User: The target is a ryanodine receptor Ryr domain-containing protein from Hyphomonadaceae: MDDAKLTAIARTVHEAMRGWVKAHDGTATPAWANAPKWMKDSSRESVLFAINNPDAPHSAQHDQWMEQKKRDGWTFGKTKDADKKTHPMLIPYDELPEFEQRKDAIVKALALSLSKPL

The starting antibody Fv is: VH: EVQLQQSGPGLVKPSQTLSLTCAISGDFADSLFISWNWIRQSPSRGLEWLGRTYFRYKGDNDYAVSVKSRITINPDTSKNQFSLQLNSVTPEDTAVYYCARRLLLRISFKDFDGMNVWGQGTMVTVSS VL: QAVVTQPASVSGSPGQSITISCTGTSSDIGDFGSVSWYQQHPGKAPKLIIYEVSKQPSGISYRFSGSKSGNTASLTISGLQAEDEANYYCSSNSYLTSFGGGTKVTVL

Structure prediction before any mutation:
Amino acid sequence: MDDAKLTAIARTVHEAMRGWVKAHDGTATPAWANAPKWMKDSSRESVLFAINNPDAPHSAQHDQWMEQKKRDGWTFGKTKDADKKTHPMLIPYDELPEFEQRKDAIVKALALSLSKPL
Amino acid sequence: EVQLQQSGPGLVKPSQTLSLTCAISGDFADSLFISWNWIRQSPSRGLEWLGRTYFRYKGDNDYAVSVKSRITINPDTSKNQFSLQLNSVTPEDTAVYYCARRLLLRISFKDFDGMNVWGQGTMVTVSS
Amino acid sequence: QAVVTQPASVSGSPGQSITISCTGTSSDIGDFGSVSWYQQHPGKAPKLIIYEVSKQPSGISYRFSGSKSGNTASLTISGLQAEDEANYYCSSNSYLTSFGGGTKVTVL
Repeated sequence: MDDAKLTAIARTVHEAMRGWVKAHDGTATPAWANAPKWMKDSSRESVLFAINNPDAPHSAQHDQWMEQKKRDGWTFGKTKDADKKTHPMLIPYDELPEFEQRKDAIVKALALSLSKPL
Repeated sequence: EVQLQQSGPGLVKPSQTLSLTCAISGDFADSLFISWNWIRQSPSRGLEWLGRTYFRYKGDNDYAVSVKSRITINPDTSKNQFSLQLNSVTPEDTAVYYCARRLLLRISFKDFDGMNVWGQGTMVTVSS
Repeated sequence: QAVVTQPASVSGSPGQSITISCTGTSSDIGDFGSVSWYQQHPGKAPKLIIYEVSKQPSGISYRFSGSKSGNTASLTISGLQAEDEANYYCSSNSYLTSFGGGTKVTVL
């Protein structure tokens, strides 16, 4: 996939997630044009992960992230704390709020659909 | 968008209880990833975190050691607000008190984490 | 009971770059893996401008950047402007939050 197509898909995913978060709890995040580089990169990484793992379950991104955090010595904590290596999302996927689970499902659906030839 | 509005008395006598309320307006979701904090600011100590509560983890609060024996923070989901009570105050508790939301927002493999919404501040003077 | 140290003041001319340091004091509180920076204008609440050492929230100018080396975090303001004149606070966003004493930035 060329870089321009990946970026176009990532922009679409970003805007969908922006709308989803705004609709859920009113949190405003920047539009793609105003988003910082790390946020654009995060959306591109999410799309690439979905495209490279088309048959994986919706939990796959979370599961992989959790495994890496655990290898790095992170454990669950109510507050993210890099000094003590605690993170509130270090819980099984099924225990995440449905809002968070649905974000993963939507990202995967958009990435796979938009990456296919017409 | 979320906004925080503070209320409570600006003058408290020594040995009494300081009580403040922070009202939350805008869309509000009960989330594992939000904590509701009290911070105070004085010329001598600067910004000082006092404690936090969680609507998801009612009663499982975190408090700064310096005030742990005197502080209570209470969430109230039905009123979309949370409160601060600081017992047995002295003039050293004179400060501007702020409430703040700490949000952890997942964005794929990266996240945002910060106190990104603050109340307007309440000047509290402890004096006779 | 963490203590982080900032200079009391820093000044610069319009268009210049300035840097504010934030230094931890011990192994329990000297690790700046989760450093944030706040800007506070007089009479206003603090405003988050940098989180997790170097990341910007939405709506923050790219002129604000953060870095870390050892036990010292740094905030750099490039292209200094009059509206940057304010107090700046670093904080550890660990389990128990610790704030620096603040740095007054003066634009000459």

Where do they meet?

Reply: The heavy chain's CDR-H3 loop lies against target helices around Trp38, Ser42 and Glu100, while antibody carboxylates pair with Lys78 and Lys80 in a target loop. All structures and outcomes here are computed, not measured. Numbering is sequential along each chain; residues marked heavy or light are the antibody's.

User: The first mutant has leucine in place of heavy Ile107, asparagine in place of light Asp31 and tryptophan in place of light Ser34. Tighter or looser?

Reply: Looser, by prediction. Heavy Ile107 originally rests against target Trp38. The mutant has no reliable structure, so contacts cannot assign blame.

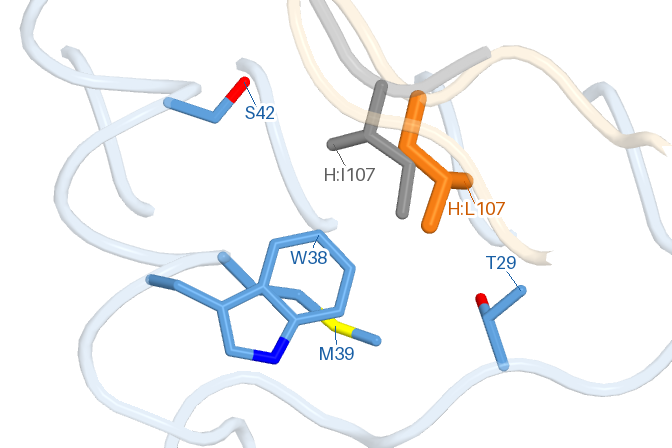
Leucine replacing heavy Ile107 near target Trp38 and Ser42, with the old side chain gray, the new orange and the target blue. Dashes in these pictures mark polar contacts in a single prediction; a bond that most other predictions lack is treated as absent in the text.

User: Is phenylalanine in place of heavy Arg52 a gain, a loss or neutral?

Reply: A predicted loss. This CDR-H2 arginine only grazes target Thr79, and the mutant's placement is uncertain, leaving the loss unexplained.

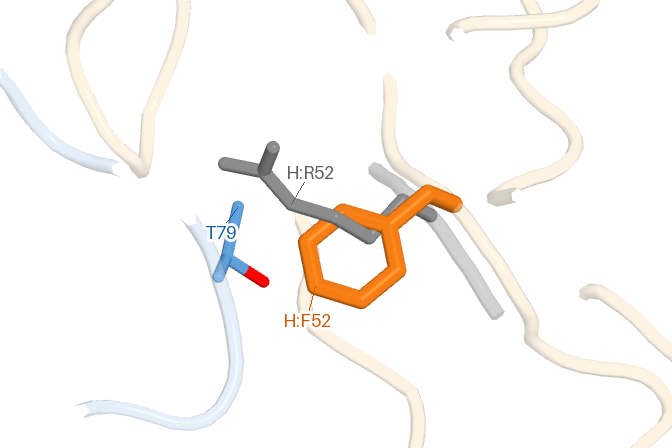
Phenylalanine replacing heavy Arg52 near target Thr79.

User: Does binding survive tryptophan in place of heavy Ile107, arginine in place of light Gln56 and histidine in place of light Tyr95?

Reply: Yes, and predicted binding improves greatly, making this the parent sequence for further mutations. Tryptophan keeps the contacts with target Trp38 and Ser42, adds packing against His14, Met17, Arg18, Thr29 and Met39, and hydrogen-bonds to His14 and Ser43. Both new light residues make only glancing contact. The large indole probably fills a pocket that isoleucine cannot, though this mutant doesn't isolate it.

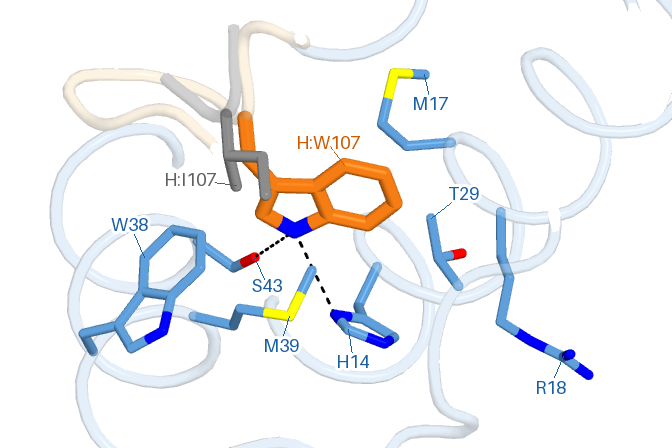
Tryptophan replacing heavy Ile107 among target His14, Met17, Trp38 and Ser43.

User: Take leucine in place of heavy Tyr54, arginine in place of heavy Asp113 and leucine in place of light Ser94. Tighter or looser?

Reply: Far looser in the prediction, with no dependable pose. In the parent sequence, heavy Tyr54 lies against target Lys78 and Thr79, light Ser94 meets Asp83, and heavy Asp113 brushes Lys80. Arginine might repel that lysine, but any of the three could be responsible.

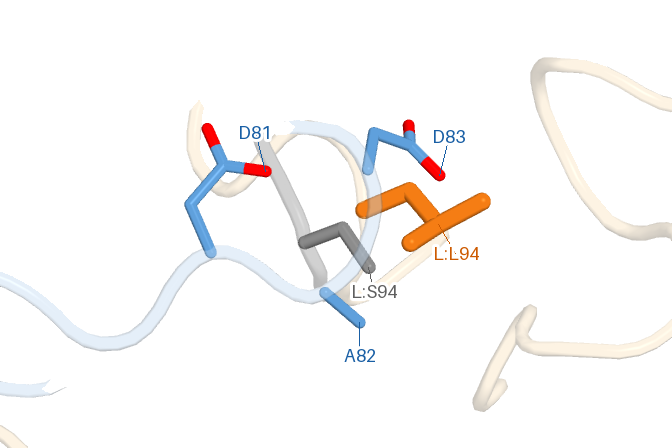
Leucine replacing light Ser94, overlaid on the earlier pose near target Asp81 and Asp83.

User: How would you label leucine in place of heavy Ser108?

Reply: A computed loss. This CDR-H3 serine sits against target Ser42; leucine instead reaches target Met17, Ser43, Ser46 and Val107. Heavy Arg106 loses a hydrogen bond to the Glu100 backbone and gains one to His62, suggesting that the bulk shifts the loop.

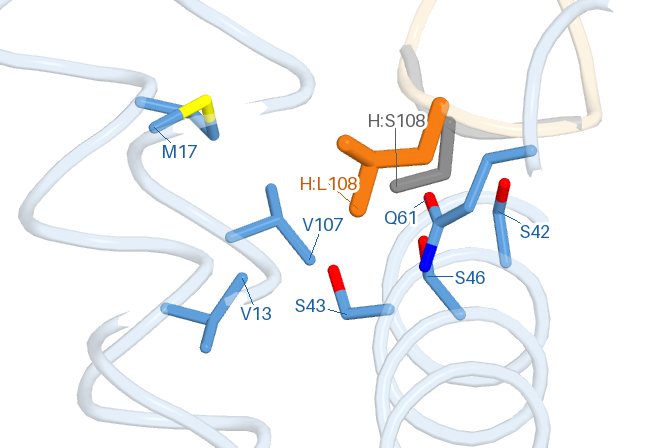
Leucine replacing heavy Ser108 near target Met17, Ser42 and Ser46.

User: Does binding withstand methionine in place of heavy Trp107?

Reply: No, it is predicted to weaken sharply. No trustworthy pose emerges, but a flexible thioether presumably cannot reproduce the indole's broad packing and hydrogen bonds. This single mutation shows that the tryptophan matters.

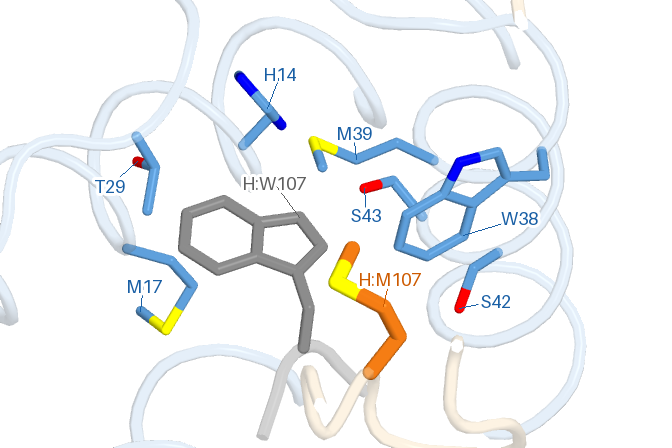
Methionine replacing heavy Trp107 near target His14, Trp38 and Ser43.

User: With tyrosine in place of heavy Phe28 and valine in place of light Ile29, is binding tighter or looser?

Reply: Tighter, as modelled, and both mutations carry forward. The CDR-H1 ring goes from packing against target Asp25 to skimming it, while light position 29 has no stable target contact either way. These contacts don't explain the gain.

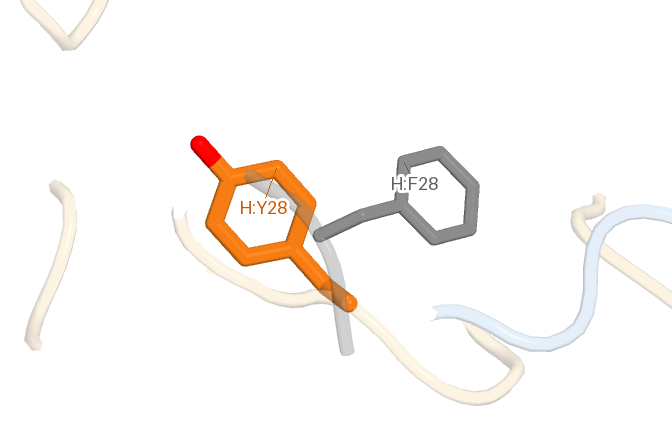
Tyrosine replacing heavy Phe28, with the old binder overlaid on the new pose and no target residue close enough to draw.

User: Gain, loss or neutral for asparagine in place of heavy Asp27?

Reply: A predicted gain, which updates the parent sequence. Aspartate only brushes target Ala23, Asp25 and Gly26, whereas asparagine settles against Asp25. Heavy Leu32 also picks up His24, and heavy Tyr57 picks up Phe76. Removing a negative charge beside Asp25 plausibly relieves repulsion.

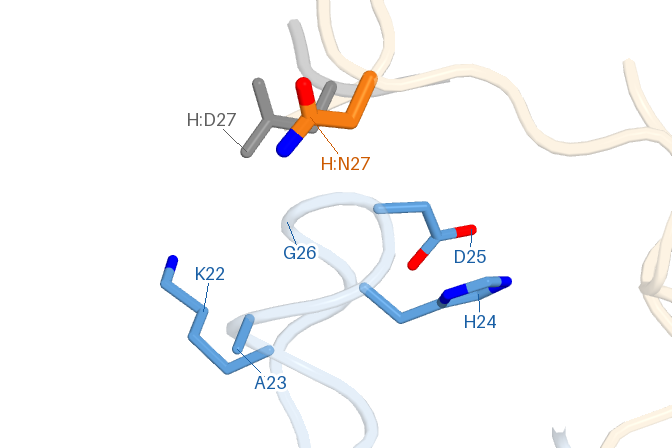
Asparagine replacing heavy Asp27 near target His24 and Asp25.

User: Does binding stay intact with tyrosine in place of light Glu52?

Reply: No, computed binding falls steeply. The CDR-L2 glutamate forms a salt bridge with target Lys80. Tyrosine touches and hydrogen-bonds to that lysine, but a neutral ring apparently cannot replace the charge pairing.

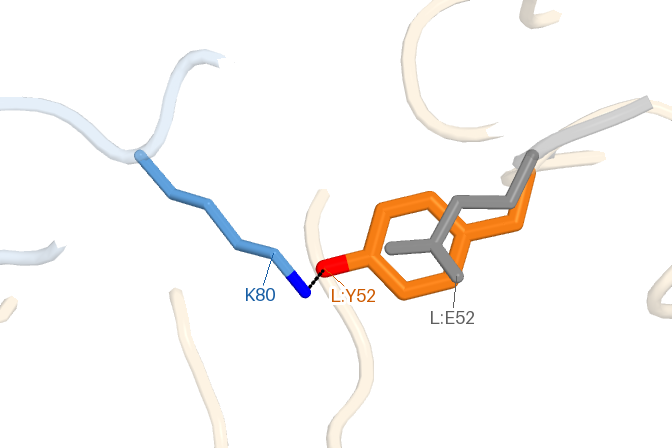
Tyrosine replacing light Glu52 beside target Lys80.

User: Tighter or looser with leucine in place of heavy Ser108 and glycine in place of light Ser94?

Reply: Much looser, by prediction. Heavy Ser108 now hydrogen-bonds to target Ser46, a bond leucine gives up for wider packing. Light position 94 only skirts the target loop around Asp81, before and after, and glycine's share is unclear.

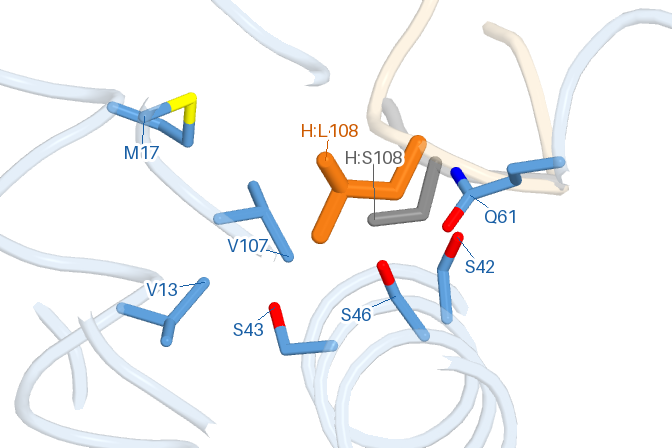
Leucine replacing heavy Ser108 near target Ser42, Ser43 and Ser46.

User: What label fits tyrosine in place of heavy Ser31, with valine in place of both heavy Phe33 and heavy Arg56?

Reply: A large predicted loss. Tyrosine reaches target Phe99 but forfeits serine's hydrogen bond to His24. Both valines lose contact with Pro97, although heavy Val33 retains Pro88 and Met89. They may be too short, but the three effects aren't separable.

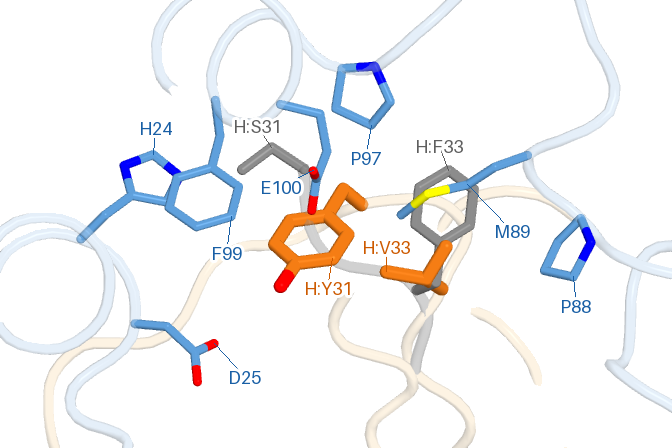
Valine replacing heavy Phe33 and tyrosine replacing heavy Ser31 near target His24, Met89 and Pro97.

User: Does the current parent sequence tolerate leucine in place of heavy Ser108 alone?

Reply: No, modelled binding is far weaker. Leucine again touches more of the target, but the Ser46 hydrogen bond disappears, as do the contacts of heavy Ser31 and heavy Leu32 with His24. Leucine also hurts in the earlier parent sequence, which lacks the Ser46 bond, so crowding seems the likelier common cause.

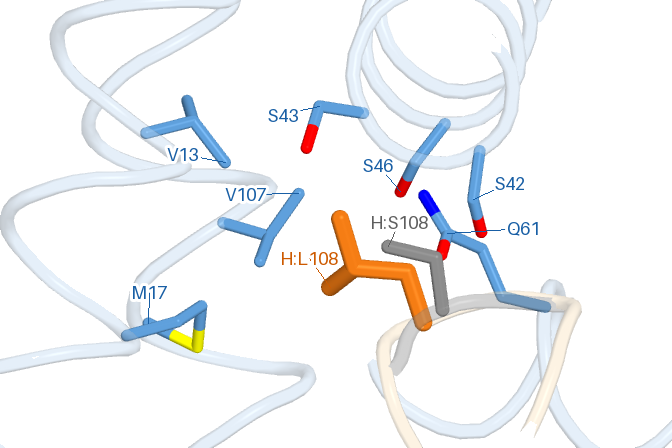
Leucine replacing heavy Ser108 near target Met17, Ser46 and Val107.

User: Is a mutant with serine in place of heavy Lys110 and alanine in place of light Lys55 tighter or looser?

Reply: It is expected to be looser. Both lysines lean on target Trp38. Serine keeps that contact and the backbone hydrogen bond to Ser42 but stops packing against Ser42, while alanine trades Trp38 for Pro36. Losing either long side chain may loosen the fit.

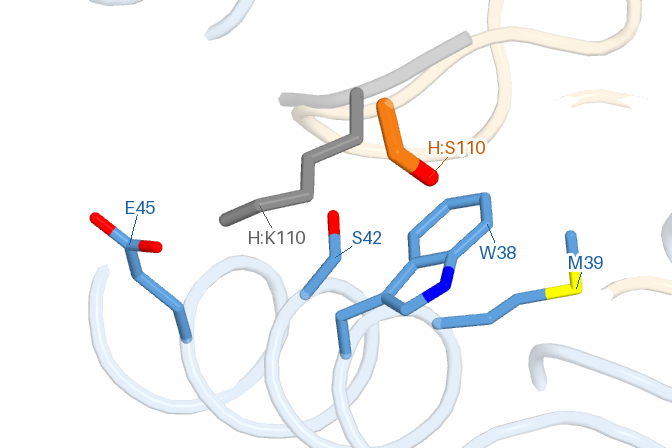
Serine replacing heavy Lys110 near target Trp38 and Ser42.

User: Gain, loss or neutral for leucine in place of heavy Ser108 plus alanine in place of light Lys55?

Reply: A large computed loss. Alanine retains target Trp38 here, while leucine loses both the Ser42 packing and the Ser46 hydrogen bond. Leucine's showing on its own could account for the result.

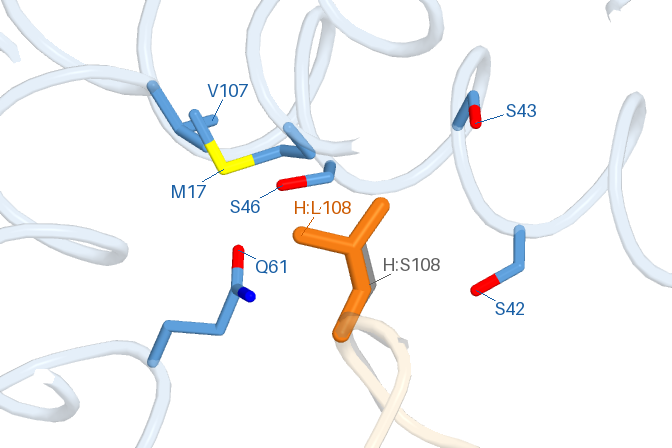
Leucine replacing heavy Ser108 near target Ser42 and Ser46.

User: Does binding survive glycine in place of light His95?

Reply: Yes, it is predicted to improve, and glycine stays. This CDR-L3 position hydrogen-bonds to target Asp81 through its backbone either way, so the side chain looks dispensable. Elsewhere, heavy Ser31 gains Phe99 and heavy Arg101 bonds to Thr27, while light Lys55 leaves Trp38. Glycine's flexibility may help the antibody settle.

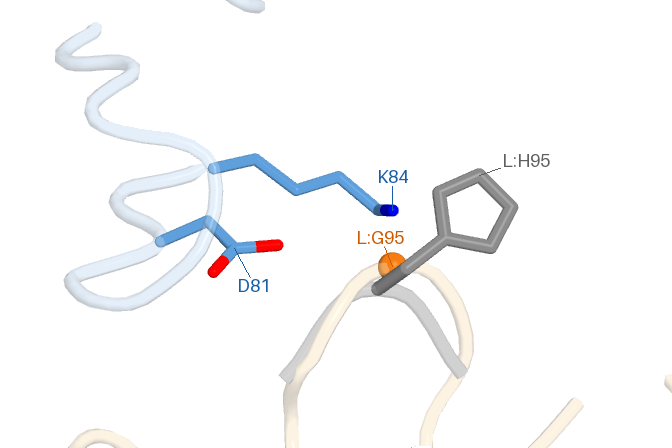
Glycine replacing light His95 near target Asp81 and Lys84.

User: Which design is best overall, and what does this target want?

Reply: That glycine mutant, predicted to bind far better than the start: VH: EVQLQQSGPGLVKPSQTLSLTCAISGNYADSLFISWNWIRQSPSRGLEWLGRTYFRYKGDNDYAVSVKSRITINPDTSKNQFSLQLNSVTPEDTAVYYCARRLLLRWSFKDFDGMNVWGQGTMVTVSS VL: QAVVTQPASVSGSPGQSITISCTGTSSDVGDFGSVSWYQQHPGKAPKLIIYEVSKRPSGISYRFSGSKSGNTASLTISGLQAEDEANYYCSSNSGLTSFGGGTKVTVL

It carries heavy Asn27, Tyr28 and Trp107, and light Val29, Arg56 and Gly95.

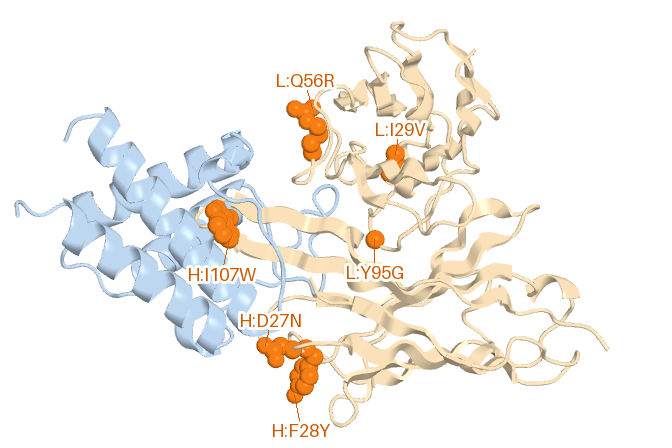
The final complex, with the target pale blue, the binder pale orange and the changed side chains as orange spheres.

The predictions favor tryptophan at heavy 107, between target His14 and Trp38, with a small serine at heavy 108. They also favor a neutral amide at heavy 27 beside Asp25, a carboxylate at light 52 facing Lys80, and glycine at light 95.

Other contacts persist without being tested singly. Heavy Phe33 and heavy Leu104 cover target Pro88 and Met89, heavy Asp60 and heavy Asp62 pair with Lys78, and heavy Arg106 pairs with Glu100 and Asp104.

The predictions argue against replacing the indole with a slimmer side chain, giving up light Glu52's salt bridge, or putting leucine at heavy 108, despite the extra contact it makes.